# Tuning a minibinder against a Campylobacter ArsR/SmtB transcription factor

A lone histidine sits among arginines at one side of the binding site on this target, an ArsR/SmtB family transcription factor from an unclassified Campylobacter. The site also takes in a polar loop and leucine-rich helices.

Target sequence: MTELLKRISALNDETRIALTAFLIKNGPLCVCDMCRSFDMSQSRISRHLKILKEANLLKVKRVGTWAYYESNMDEELNKLIQSLDIPTPEFIQEEG

Starting minibinder, 90 residues: MREERRREALEEIRRAYIEMTAEVVEEIARAGLDELELARALLERLLRIRRRLRRRLARELRDDDDDDEKDDFFDAAFEEVMAEARRRRR

In silico complex, binder last:
């Protein structure tokens, strides 16, 4: 119940749902990939990612100075996220 | 005057969000659903409340107000709802 309540709190925001769905589809990704694709500031994206990570919905791996985020959710939670029909942006990959 | 009116409107939005959200949390907690059904039922209703009240909040904030401020507004209020729910589980 306490873990469930933390998950619900973390997912009670359309942007955070969109971020989890985006990472299910395109992860692992760094913060800048998400900033670019969502057209949001780094501070805003990082705040949402911290909330999701603290609820154990995401995990982070460090490669050098880079942090990469990916989904830490099971298949049933993934299906729940998709069923909410929150739109996600197209992944915008930086070249060069 | 305008600043006071806006502050009062923001407080009304906050109270409405807390009341509507707490009502949903208690109602669904009584339903006896399993964890996944509970999460789905809660999120569908909570997101609808937040979407509706976010539109009201946007009317009270200026165009270039920080989106972080809007996010914080609801996250802080929801934390109060969840803290109260934890106290009542005894």
């Amino acid at each position: 119940m306490t873990e469930l309540l933390k998950r619900i709190s973390a997912l009670n925001d359309e942007t955070r749902i969109a971020l989890t769905a985006f990472l299910i589809k395109n992860g692992p990704l760094c913060v800048c990939d998400m900033c670019r694709s969502f057209d949001m500031s780094q501070s805003r994206i990082s705040r949402h990612l911290k909330i999701l990570k603290e609820a154990n919905l995401l995990k982070v791996k460090r490669v050098g100075t880079w942090a990469y985020y990916e989904s830490n959710m099971d298949e049933e939670l993934n299906k729940l996220i998709q069923s909410l029909d929150i739109p996600t942006p197209e992944f915008i990959q930086e070249e060069g | 005057m305008r600043e006071e009116r806006r502050r009062e409107a923001l407080e009304e939005i906050r109270r409405a969000y807390i009341e509507m959200t707490a009502e949903v949390v208690e109602e669904i907690a009584r339903a006896g659903l399993d964890e996944l059904e509970l999460a789905r039922a809660l999120l569908e209703r909570l997101l609808r409340i937040r979407r509706r009240l976010r539109r009201r909040l946007a009317r009270e904030l200026r165009d270039d107000d920080d989106d972080d401020e809007k996010d914080d507004f609801f996250d802080a209020a929801f934390e109060e709802v969840m803290a109260e729910a934890r106290r009542r589980r005894r």

Every structure and binding outcome here comes from computation, not experiment. Each design adds binder mutations to the running best, which is initially the starting sequence.

## Design 1: R50N

Problem: Binder R50, in helix 2, hydrogen-bonds to the backbone of target N12 and forms a salt bridge with target D13. Is R50N worth making?

Solution: Not for binding; little change is expected. The asparagine loses the salt bridge but hydrogen-bonds to target N12, suggesting that the bridge is dispensable.

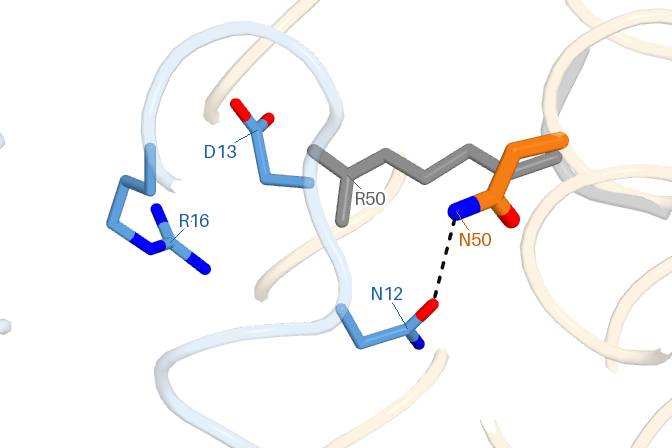
R50N, with the old side chain gray, the new one orange, and target N12, D13 and R16 blue. In every panel, a dashed line is a polar contact in that particular model; the description keeps to bonds found in a majority of the models.

## Design 2: D71N

Problem: Binder D71, in helix 3, forms a salt bridge with target R44 and a hydrogen bond with target H48. Does D71N improve binding?

Solution: No, predicted binding worsens. The asparagine holds no steady contact despite its similar size, so the negative charge probably matters.

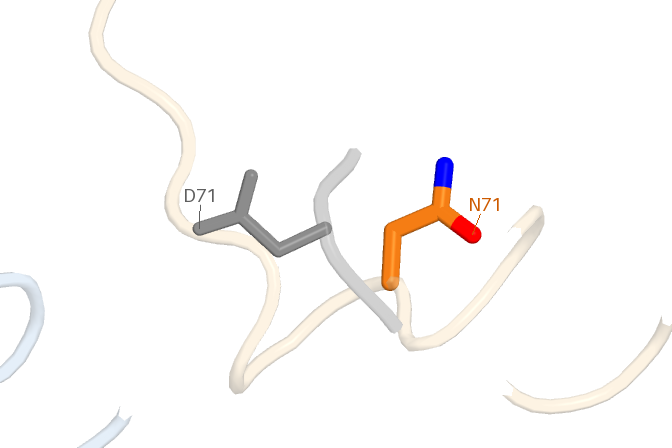
D71N, with the old binder overlaid on the new pose.

## Design 3: L42F

Problem: Binder L42, in helix 2, rests against target I8. Is binding better after L42F, or not?

Solution: Not better; the prediction is about the same. The phenylalanine finds no lasting partner, which suggests that the original contact contributes little.

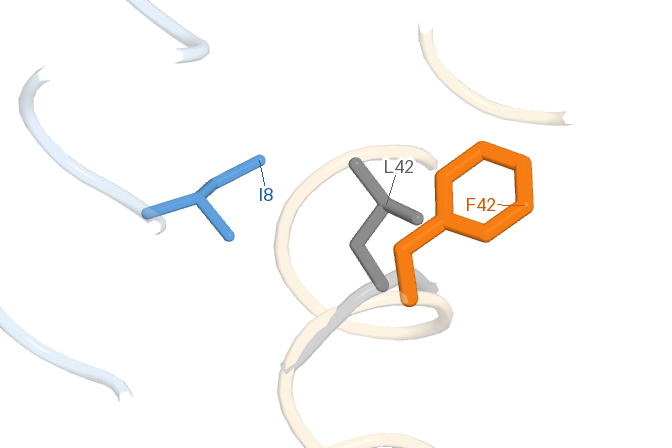
L42F beside target I8.

## Design 4: E35K

Problem: Binder E35, in a loop, touches target L4. Is binding weaker or stronger with E35K?

Solution: Stronger, as modelled, and E35K joins the running best. The lysine has no steady target contact. Elsewhere, binder E44 meets target L84 and binder L42 leaves target I8, but these shifts do not clearly explain the gain.

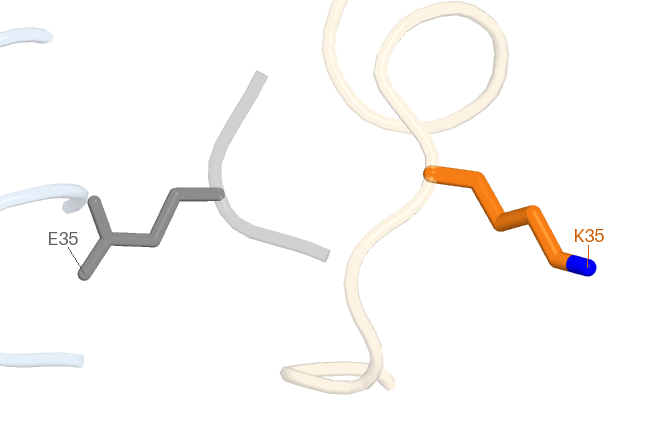
E35K, with the old binder overlaid on the new pose.

## Design 5: L46F

Problem: Binder L46, in helix 2, lies against target N12. How does L46F alter the interaction?

Solution: The predicted interaction is diminished. The ring reaches target I8 as well as N12, but binder R50 stops packing against N12. The extra bulk may disturb its neighbours.

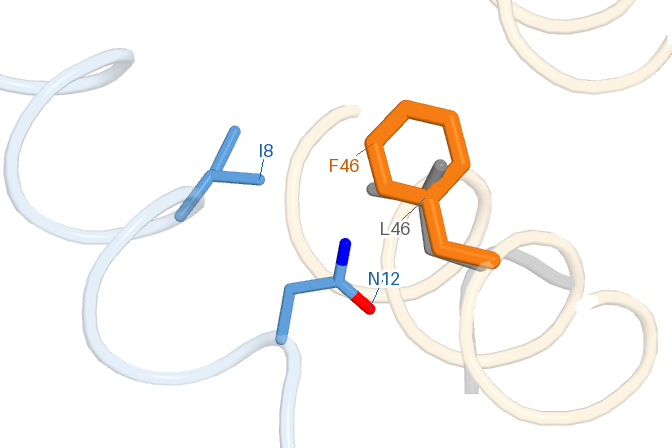
L46F with target I8 and N12.

## Design 6: L47I/R89I

Problem: Binder L47, in helix 2, covers target N12, D13, E14 and I17, while binder R89, in helix 3, touches target M1. In which direction does L47I/R89I push binding?

Solution: Nowhere much, by prediction. The isoleucines keep the same partners, so they appear to be adequate substitutes.

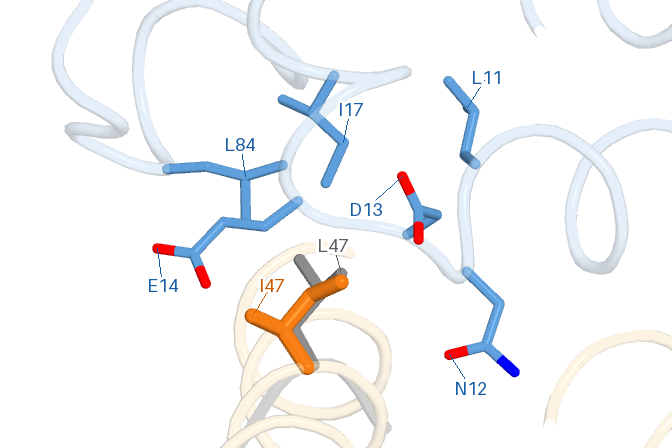
L47I among target L11, N12, D13, E14, I17 and L84.

## Design 7: D71Y

Problem: Binder D71 engages target R44 and H48, though it lies near the like charge of target D13. Is D71Y worth making?

Solution: Probably not; binding is predicted to fall. The tyrosine leans on target R44 and loses H48, and binder D67 also loses its salt bridge to R44. Packing apparently cannot replace these polar links.

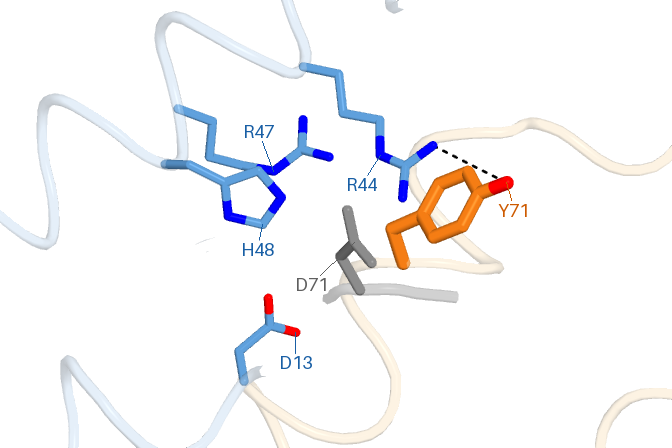
D71Y with target D13, R44, R47 and H48.

## Design 8: R51A

Problem: Binder R51, in helix 2, forms a salt bridge with target E14. Does R51A improve binding?

Solution: No, it is predicted to be roughly neutral. The alanine makes no steady contact. The bridge may be worth little because water competes for both charges.

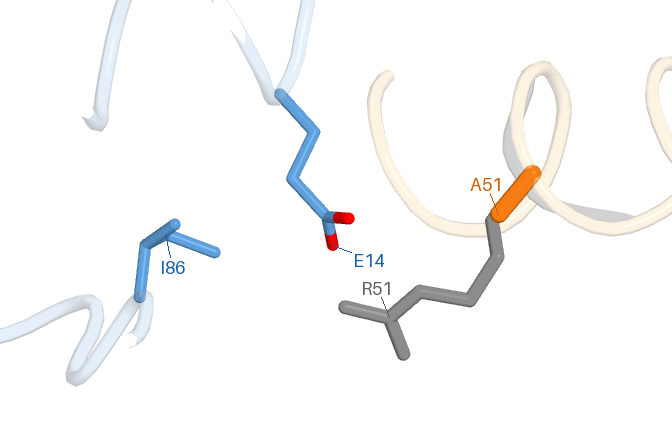
R51A near target E14 and I86.

## Design 9: L36I/R50K

Problem: In helix 2, binder L36 touches target E76 and L80, and binder R50 engages target N12 and D13. Is binding better after L36I/R50K?

Solution: Not better; computed binding holds about level. The isoleucine keeps target E76, binder A39 and L43 pick up target L80, and the lysine preserves the hydrogen bond and salt bridge. Both swaps seem conservative enough to absorb.

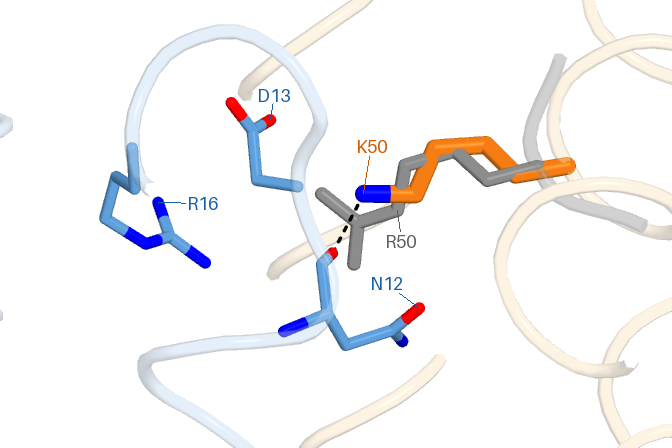
R50K with target N12, D13 and R16.

## Design 10: Y17N/D72E

Problem: Binder Y17, in helix 1, hydrogen-bonds to target N12, and binder D72, in helix 3, pairs with target R47. Is binding weaker or stronger with Y17N/D72E?

Solution: Much weaker, as predicted. The asparagine loses touch with the target, whereas the glutamate keeps the salt bridge. Losing the tyrosine is the likelier cause, but neither mutation is tested alone.

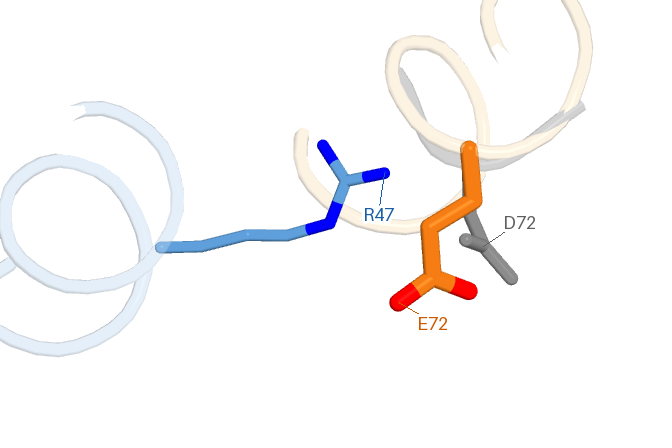
D72E beside target R47.

## Design 11: R50E

Problem: Binder R50 offers a positive charge to target D13. How does R50E alter the interaction?

Solution: The modelled interaction is greatly diminished. The glutamate loses the hold on target N12 and puts a negative charge beside D13. Since neutral asparagine is tolerated here, repulsion is the likely reason.

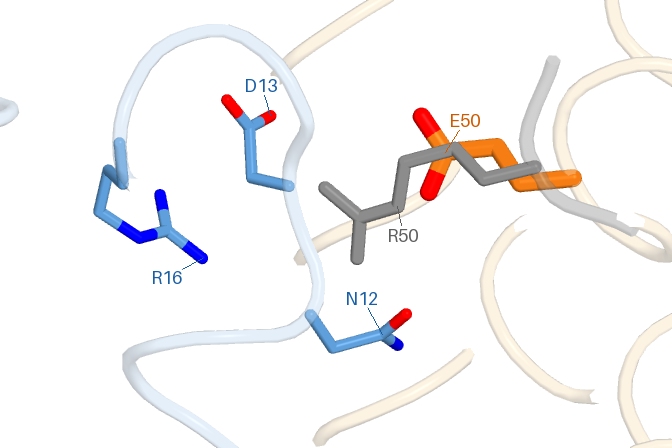
R50E with target N12, D13 and R16.

## Design 12: E44K/D75S

Problem: Binder E44, in helix 2, touches target L84, and binder D75, in helix 3, bridges target R16 and R47. Which way does E44K/D75S push binding?

Solution: Downward, by prediction. The lysine still touches target L84, but the serine keeps neither salt bridge, and binder D71 loses its bridge to target R44. Lost charge pairing is a plausible cause, though the mutations are not separated.

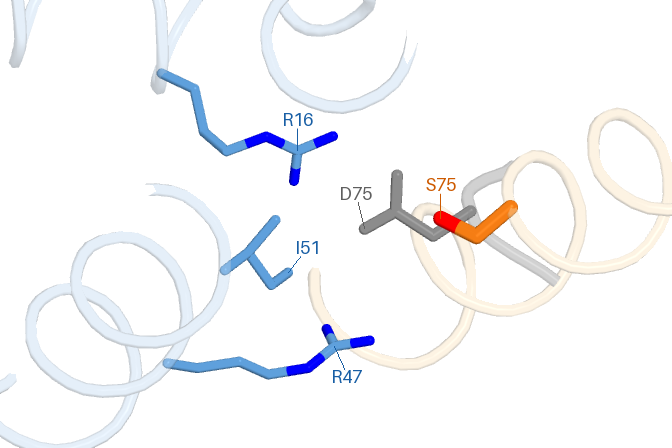
D75S with target R16, R47 and I51.

## Design 13: L47G/R89Y

Problem: Binder L47 spans target N12, D13, E14 and I17, and binder R89 meets target M1. Is L47G/R89Y worth making?

Solution: Probably not; binding is predicted to fall sharply. The glycine only grazes target N12, and the tyrosine hardly reaches target M1. Glycine removes packing and may loosen helix 2, but R89Y could share the blame.

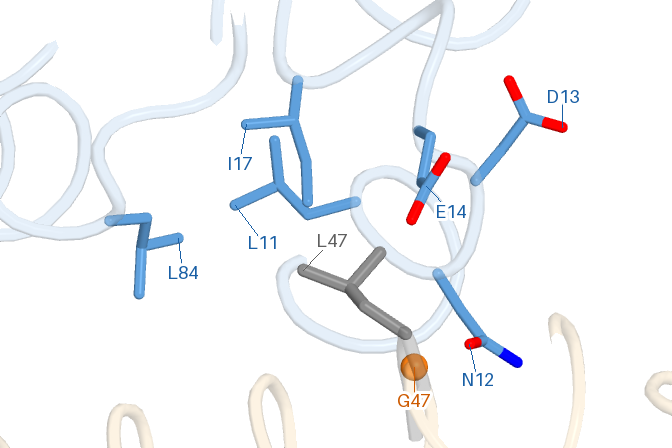
L47G among target L11, N12, D13, E14, I17 and L84.

## Design 14: D72R

Problem: Binder D72 forms a salt bridge with target R47. Does D72R improve binding?

Solution: Yes, a gain is predicted, and the running best becomes E35K/D72R. The new arginine lies against target R47 with no salt bridge. The contacts do not explain why bringing like charges together helps.

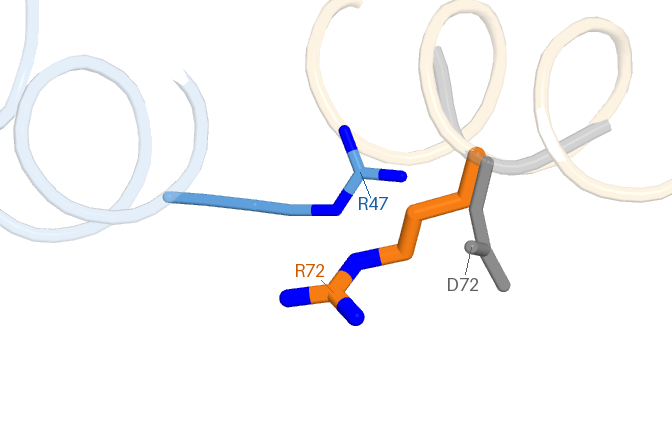
D72R beside target R47.

## Design 15: R50N

Problem: In the updated running best, binder R50 still engages target N12 and D13. Is binding better after R50N, or not?

Solution: Not better; again, little change is predicted. This time the asparagine merely brushes target N12, further evidence that the arginine's contacts are optional.

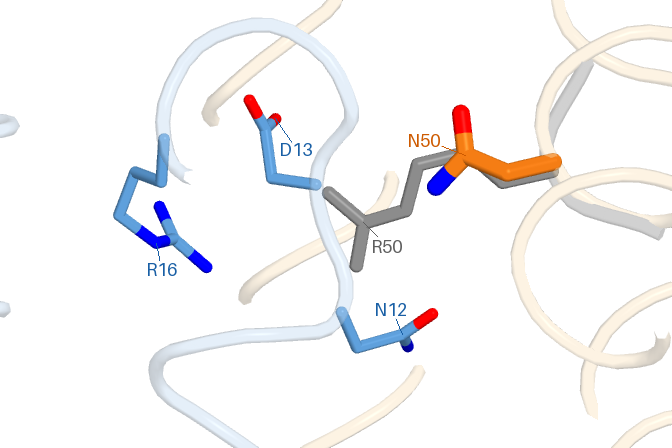
R50N with target N12, D13 and R16.

## Design 16: I28L/D71W

Problem: Binder I28, in helix 1, touches target L5, and binder D71 links target R44 and H48. Is binding weaker or stronger with I28L/D71W?

Solution: Far weaker, as modelled. The leucine has no steady contact. The tryptophan lies against target R47, H48 and I51 without the aspartate's polar bonds, and binder D75 loses its bridge to R47. Earlier D71 mutations point toward D71W, although I28L may contribute.

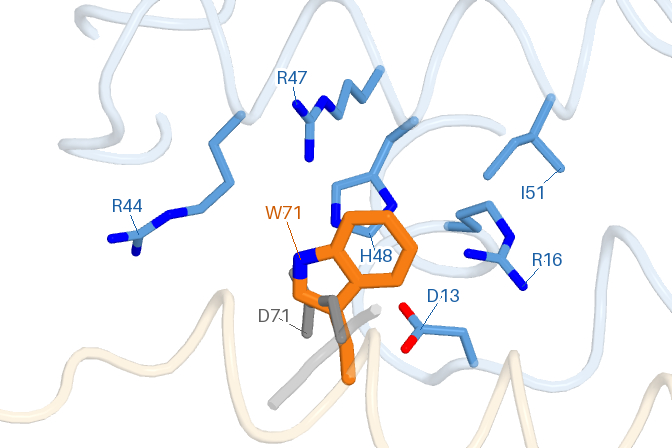
D71W with target D13, R16, R44, R47, H48 and I51.

## Design 17: I28K

Problem: Binder I28 makes a nonpolar contact with target L5. How does I28K alter the interaction?

Solution: The computed interaction is diminished. The lysine loses that contact, probably because a charged side chain suits this greasy surface poorly.

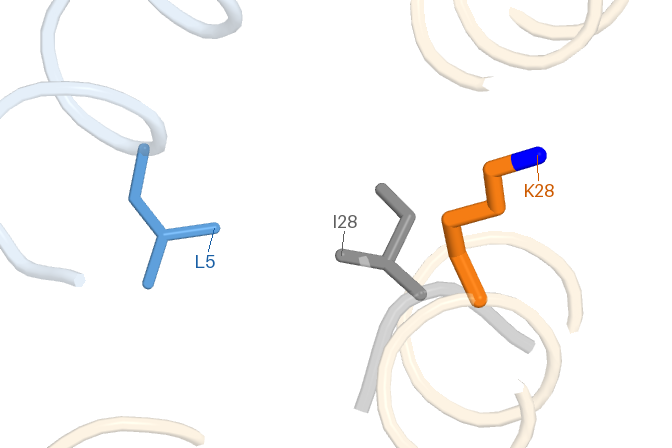
I28K beside target L5.

## Design 18: D68E/F78L

Problem: In helix 3, binder D68 touches target R44, and binder F78 touches target S9. In which direction does D68E/F78L push binding?

Solution: Upward, by prediction, and both join the running best. The glutamate keeps target R44 and hydrogen-bonds to target S43. The leucine touches target S9 and N12, while binder M82 gains target I8 and S9. Longer reach and a snugger fit may both help, but neither mutation can be credited alone.

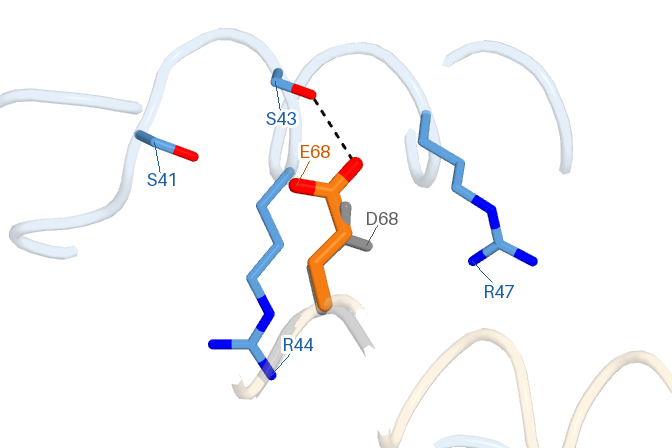
D68E with target S41, S43, R44 and R47.

## The overall best design

The best design carries E35K/D68E/D72R/F78L. It is predicted to bind far better than the start, and its interface is modelled with confidence.

Final sequence: MREERRREALEEIRRAYIEMTAEVVEEIARAGLDKLELARALLERLLRIRRRLRRRLARELRDDDDDEEKDRFFDAALEEVMAEARRRRR

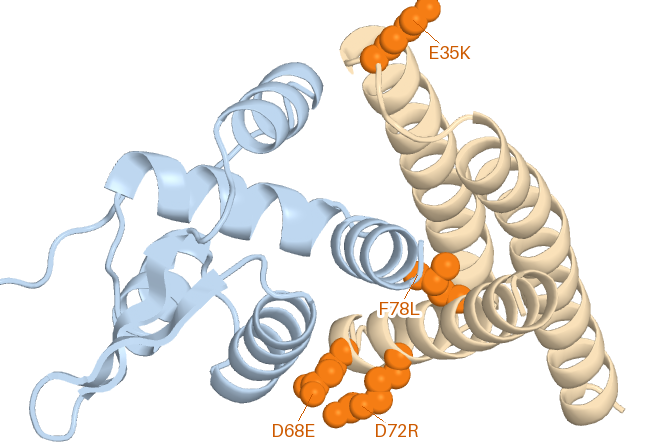
The final complex, with the target pale blue, the binder pale orange and the mutated side chains as orange spheres.

## What does this target want from a binder?

The predictions favor acidic side chains on helix 3 facing target R16, R44, R47 and H48. Binder D71 has the clearest support, with D75 probably helping and D67 and E68 adding contacts. Position 72 is an exception, where arginine outperforms aspartate.

Around target N12, they favor medium-sized aliphatic side chains: leucine at binder position 46, and leucine or isoleucine at 47. Binder Y17 is probably worth keeping, as is the nonpolar I28 facing the target's first helix. Lysine is preferred to glutamate at binder position 35 for unclear reasons, and E68 and L78 are supported only as a pair.

The predictions argue against a negative charge at binder position 50, an amide or aromatic ring at 71, phenylalanine at 46, lysine at 28 and probably glycine at 47. A salt bridge alone says little about importance: those of binder R50 and R51 can go with little predicted cost, while every design that replaces D71 fares worse.